User: The target is an SDR family NAD(P)-dependent oxidoreductase from Streptomyces mirabilis: MSRVFTPVLAANGGGAIVNIASSASWFVFPGNGAYGVSKSALWSMGNALRQELAGQGTRVTSVHLGAADTDMMKGYDVPKMDPADVARITLDGVESDAFEVVVDEFTAMVKASLAEDPREFDKRFQRFLNA

The starting design is a 79-residue minibinder: LRAIVRELKKHPELIGDDEQIILLDSGAAVVLRINADPDDEVDVYRPGDPNPVRVTLRQLADVELRPGTVVVDDRRRPR

The predicted pose of the binder on its target:
Amino acid sequence: MSRVFTPVLAANGGGAIVNIASSASWFVFPGNGAYGVSKSALWSMGNALRQELAGQGTRVTSVHLGAADTDMMKGYDVPKMDPADVARITLDGVESDAFEVVVDEFTAMVKASLAEDPREFDKRFQRFLNA
Amino acid sequence: LRAIVRELKKHPELIGDDEQIILLDSGAAVVLRINADPDDEVDVYRPGDPNPVRVTLRQLADVELRPGTVVVDDRRRPR
């Protein structure tokens, strides 16, 4: 977060930072590596800020979604979500002080794969595509 | 915090990819692109006023934002 908002957060007793991240924090399709790097960095930064800002009462919620109707996602065959549903799920998570909000089933599968051998993810991903 | 969340739920278009949303316990919200610069221009929407005031992020550093204020940077959205 920029220096501009540190005094404002401190003056108001903290608040909540909501980072709109992606399944790309954890898995990228071929050709989308730069986007994946940015979303991985956002996830990691959010984790670090959560620890650093906890003393001032500032919360951090990382929101991860696999498909949004954006220009960057137009070339990929993934299910799209209604922006209103994304907003509702995100804000419900913020109200409950969630550290991490996983919006959709594809993203949940991707997150779970981090605990597995990467070769096993290839198998799981093929099953998801064929379901 | 609850009041500003309720207000943002009325405007789901503000919650998009590539954004960082800062919710102040005072009741204001700031919706920016990731890595916003202090010299970036933003629109400040005050409660009940459809006409925004355009300022830089740096200019907001010393300003107390009233409950219901929403700050957006729609010029910095990725294409």

How does it sit?

Reply: Every structure and effect here comes from computational prediction rather than measurement. The binder's first strand pairs, backbone to backbone, with target A16, V18 and I20. Its first helix lies against target L91 and E95, while binder D17 and D18 form salt bridges with target K39.

User: Estimate whether L1M with K9R improves, impairs, or maintains binding.

Reply: It likely improves binding, so this mutant becomes the working design. Binder M1 rests on target G15, whereas leucine only grazed target R59. Binder R9 keeps lysine's packing on target L91 and its salt bridges to D92 and E95. Neither mutation can be credited alone.

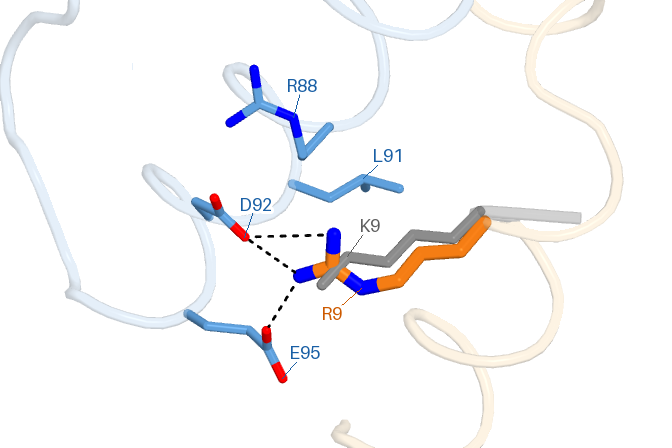
K9R beside target R88, L91, D92 and E95, with the old side chain gray, the new one orange and target residues blue. Each close-up shows one of several predicted models, with close polar atoms joined by dashes; only those that persist from model to model count as bonds in the text.

User: Does G16T weaken the interaction?

Reply: No, the predicted interaction is essentially unaffected, and G16 stays. Either loop residue only brushes target I20. Binder D18 loses its salt bridge to target K39 at no evident cost.

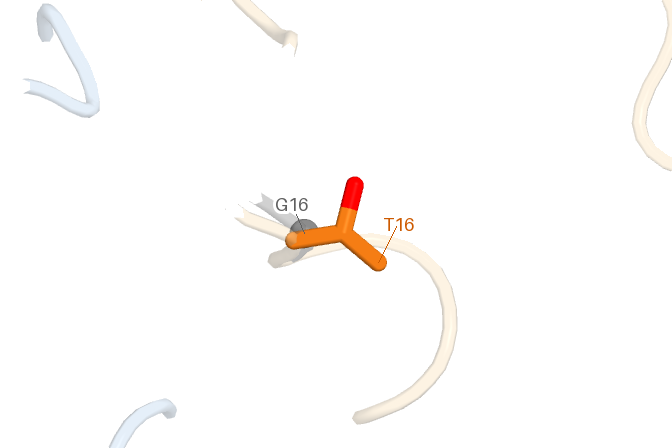
G16T, with no target residue close enough to draw.

User: Does V5F with L24S weaken or strengthen binding?

Reply: Neither; predicted binding is steady, and both are dropped. Binder F5 adds target V94 to valine's contacts with L91 and E95, while the small, polar S24 gives up packing on target V8, L9 and N12. A gain may be offsetting a loss.

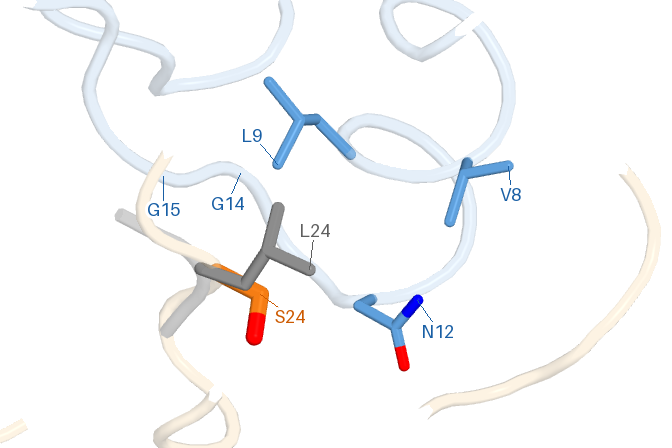
L24S beside target V8, L9 and N12.

User: Should I expect D18V with L23E to boost binding?

Reply: No, expect a steep decline. Binder D18 had bridged to target K39, and L23 had paired with target A16 and touched V94. The mutant cannot be placed reliably, so a penalty for charge beside that nonpolar patch is only an inference.

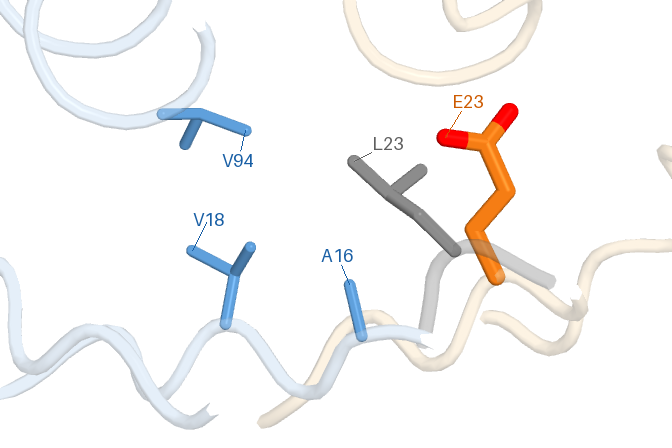
L23E with target A16, V18 and V94.

User: Estimate how Q20E affects binding.

Reply: It likely maintains binding, and Q20 stays. This strand glutamine hydrogen-bonds to target N19 and lies against F5 and L42. Glutamate instead bonds to target S2 and contacts I17 and N19, apparently an even trade.

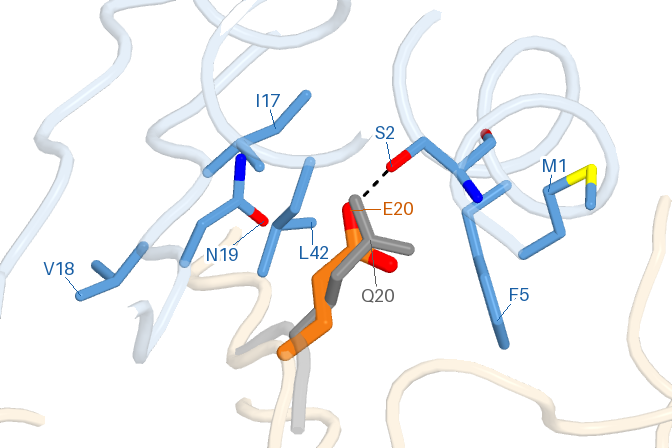
Q20E among target S2, F5, I17, N19 and L42.

User: Does A61R weaken the interaction?

Reply: No, the modelled interaction is about the same. On the binder's second helix, alanine hardly reaches target P7 and V8. Arginine leans on P7 and makes a backbone hydrogen bond with V8, but brings no clear benefit and is not kept.

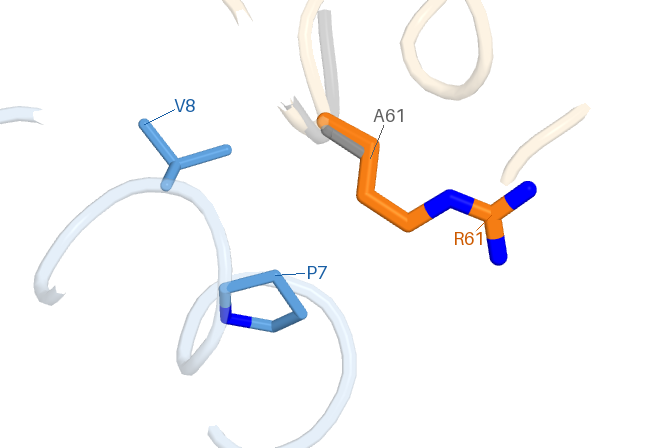
A61R beside target P7 and V8.

User: Does R9D with D18Y weaken or strengthen binding?

Reply: It weakens predicted binding. Binder position 9 leaves target L91, D92 and E95 for A84, and position 18 loses its bridge to target K39. Binder L8 also comes off target L91. Lost charge pairing is a plausible cause, though each mutation's share is unclear.

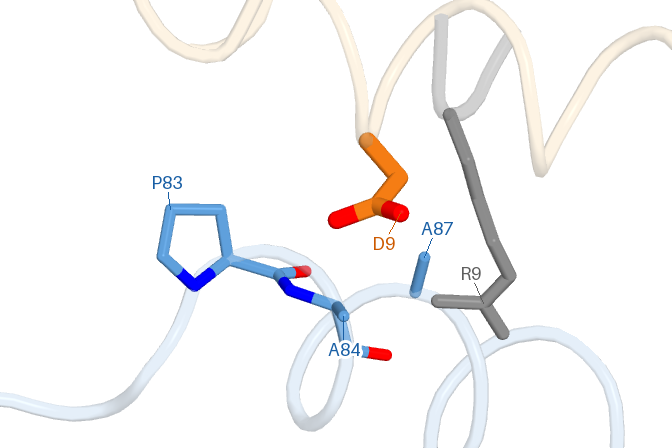
R9D near target P83, A84 and A87, with the old binder laid onto the new pose.

User: Should I expect L23R with L65I to boost binding?

Reply: No, expect a large drop. Binder L23 had contacted target A16 and V94, and the backbone of loop residue L65 had bonded to target N12. No dependable pose emerges for the mutant. Charge at 23 is again suspect, but again it is not tested alone.

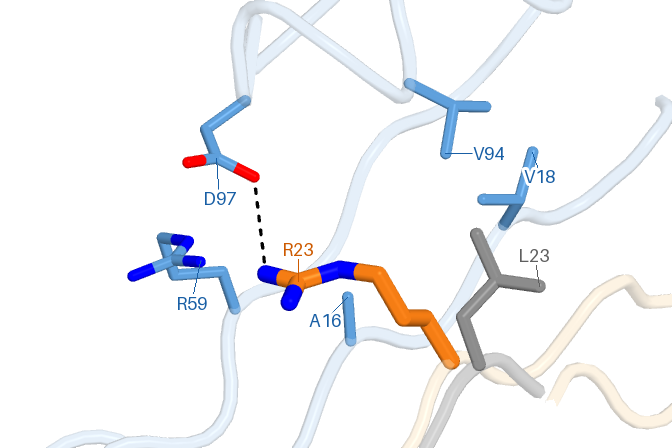
L23R with target A16, V18, R59, V94 and D97.

User: Estimate what D18Y alone does to binding.

Reply: It likely impairs binding. Tyrosine only skims target I20, and binder E19 takes over the bridge to target K39. Since G16T lost the D18 bridge harmlessly, the cost may lie in binder D17 leaving target Y35 and binder L8 leaving target L91.

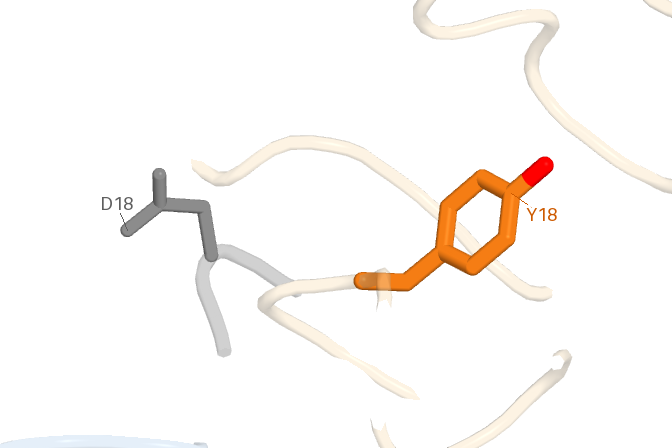
D18Y, with the old binder laid onto the new pose and no target residue close enough to draw.

User: Does D25K weaken the interaction?

Reply: No, the interaction is predicted to tighten, and D25K joins the working design. This loop position loses its salt bridge to target R59, keeps its backbone bond to G14 and gains packing on G13. Lysine's longer chain may suit that glycine-rich target loop better.

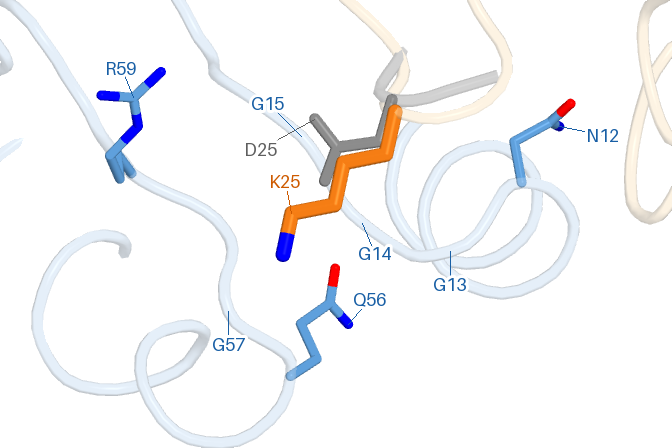
D25K near target G13, G14 and R59.

User: Does L8Y weaken or strengthen binding?

Reply: It weakens computed binding. Either side chain on the first helix meets target L91, but binder I15 now loses L91 and binder I22 loses target I17. The bulkier ring may disturb the surrounding fit.

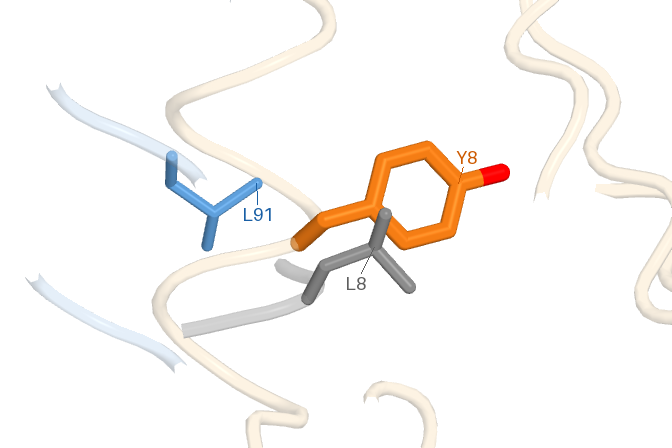
L8Y beside target L91.

User: Should I expect R9E to boost binding?

Reply: No, expect a decline. Glutamate still touches target L91, but forfeits the bridges to D92 and E95 and puts a like charge near D92. Together with the R9D mutant, this suggests the acidic patch prefers a positive partner.

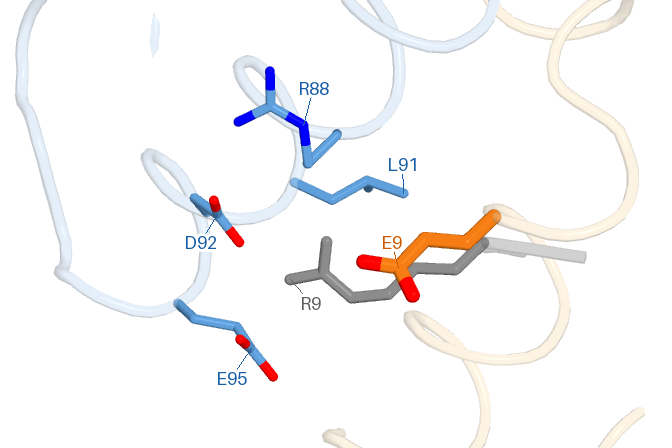
R9E beside target R88, L91, D92 and E95.

User: Estimate whether L23V improves, impairs, or maintains binding.

Reply: It likely maintains binding, so it is not adopted. Valine preserves the strand's backbone bond to target A16. Binder L60 gains contact with target V8, while binder V63 and L65 lose backbone bonds to target N12.

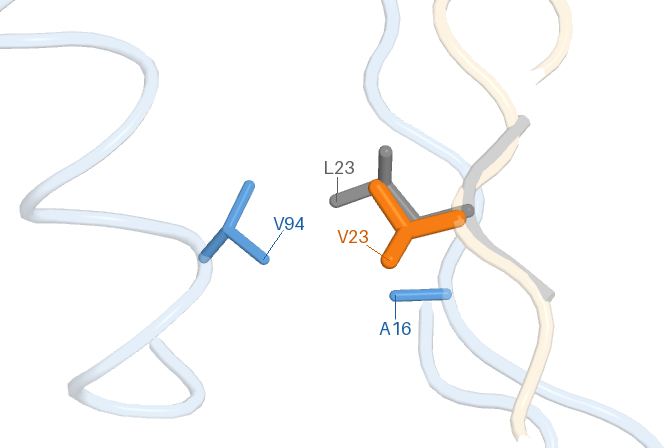
L23V near target A16 and V94.

User: Does L24A weaken the interaction?

Reply: Yes, it is predicted to. Leucine reaches from the binder strand to target V8, L9 and N12, whereas alanine reaches only N12. Lost hydrophobic packing probably explains this, and V5F may have masked a similar cost of L24S.

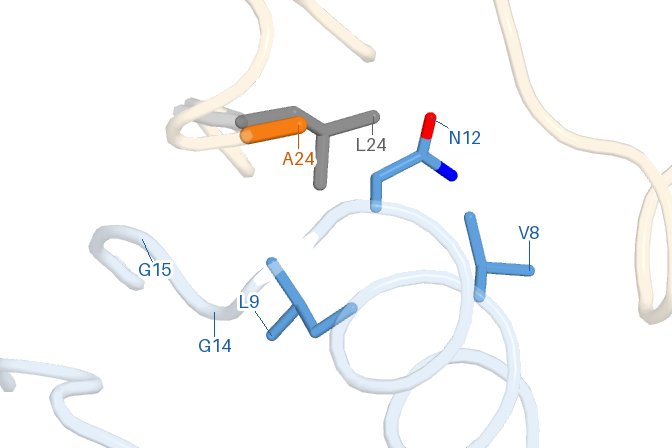
L24A beside target V8, L9 and N12.

User: Does P12V weaken or strengthen binding?

Reply: It weakens modelled binding. Proline sits at the fringe of target A84 and A87, and valine makes no lasting contact. Binder D17 and D18 both lose their salt bridges to target K39, so the rigid proline may help shape their loop.

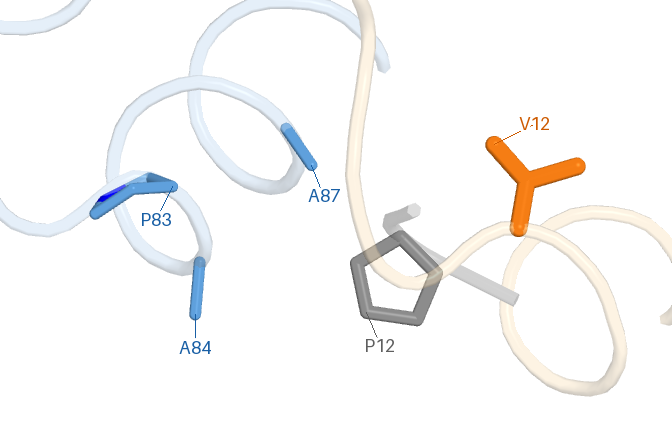
P12V near target P83, A84 and A87.

User: Should I expect L23I to boost binding?

Reply: Yes, a boost is likely, and L23I enters the working design. The backbone bond to target A16 persists, binder L60 gains target V8, and binder S26, V63 and L65 lose bonds to target N12. Isoleucine suits strands, but so does valine, which made similar shifts without benefit. The contacts don't explain the difference.

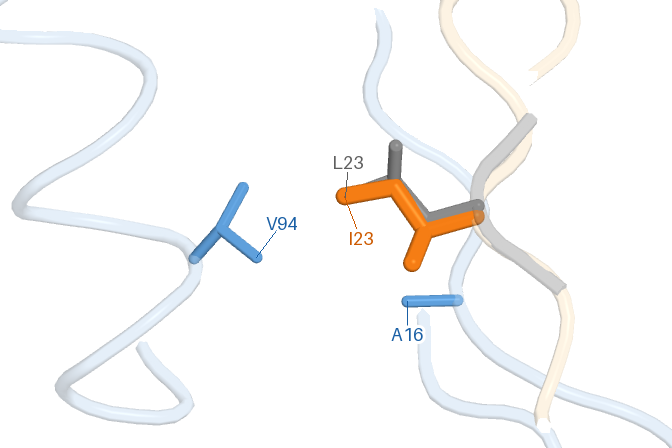
L23I near target A16 and V94.

User: Estimate the effect of G16T on this working design.

Reply: It likely maintains binding, and glycine again stays. Threonine still scarcely meets target I20. Binder D17 gains a backbone bond to target K39, while binder D18 loses its bridge and E19 its backbone bond to target I20.

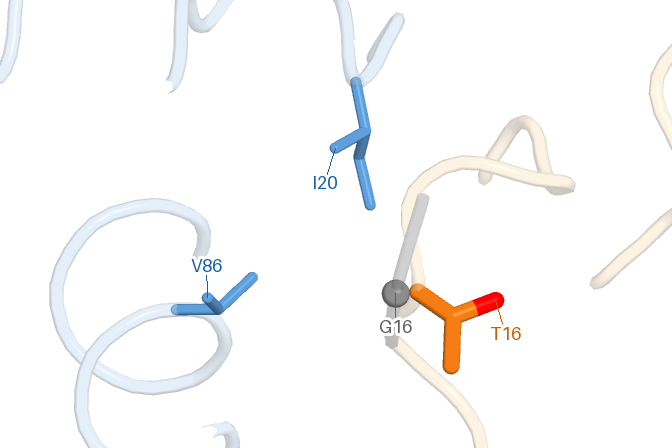
G16T near target I20 and V86.

User: Which design is best overall?

Reply: The one carrying L1M, K9R, L23I and D25K, which has a confidently modelled interface and is predicted to bind far better than the start: MRAIVRELRKHPELIGDDEQIIILKSGAAVVLRINADPDDEVDVYRPGDPNPVRVTLRQLADVELRPGTVVVDDRRRPR

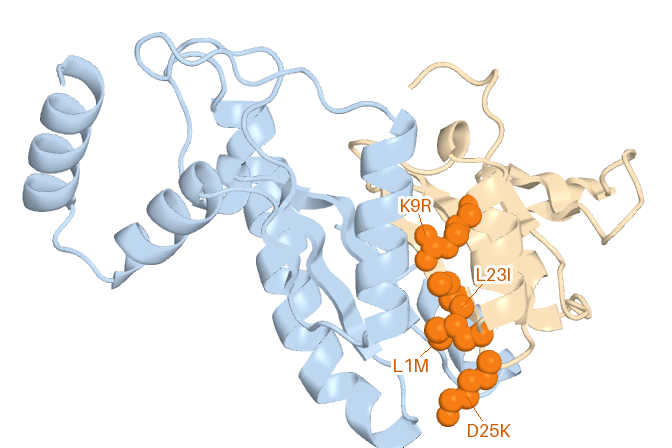
The final complex, with the target pale blue, the binder pale orange and side chains that differ from the start as orange spheres.

User: What does this target want from a binder?

Reply: The predictions favor a binder strand, positions 19 to 24, paired with target A16 to I20. Its hydrophobic side chains cover the target, with I21 on V18, I22 on F5, L9 and I17, and a full-sized leucine at 24 on V8 and L9. Isoleucine fares best of the residues tried at binder position 23, and lysine beats aspartate at 25.

On the binder's first helix, they favor leucine at 8 against target L91 and a positive residue at 9 facing target D92 and E95. In the following loop, they favor keeping P12, along with D17 and D18 near target K39.

They disfavor an acid at binder position 9, tyrosine at 8 or 18, valine at 12 and alanine at 24. Either charge at 23 also looks risky, though that evidence comes only from double mutants.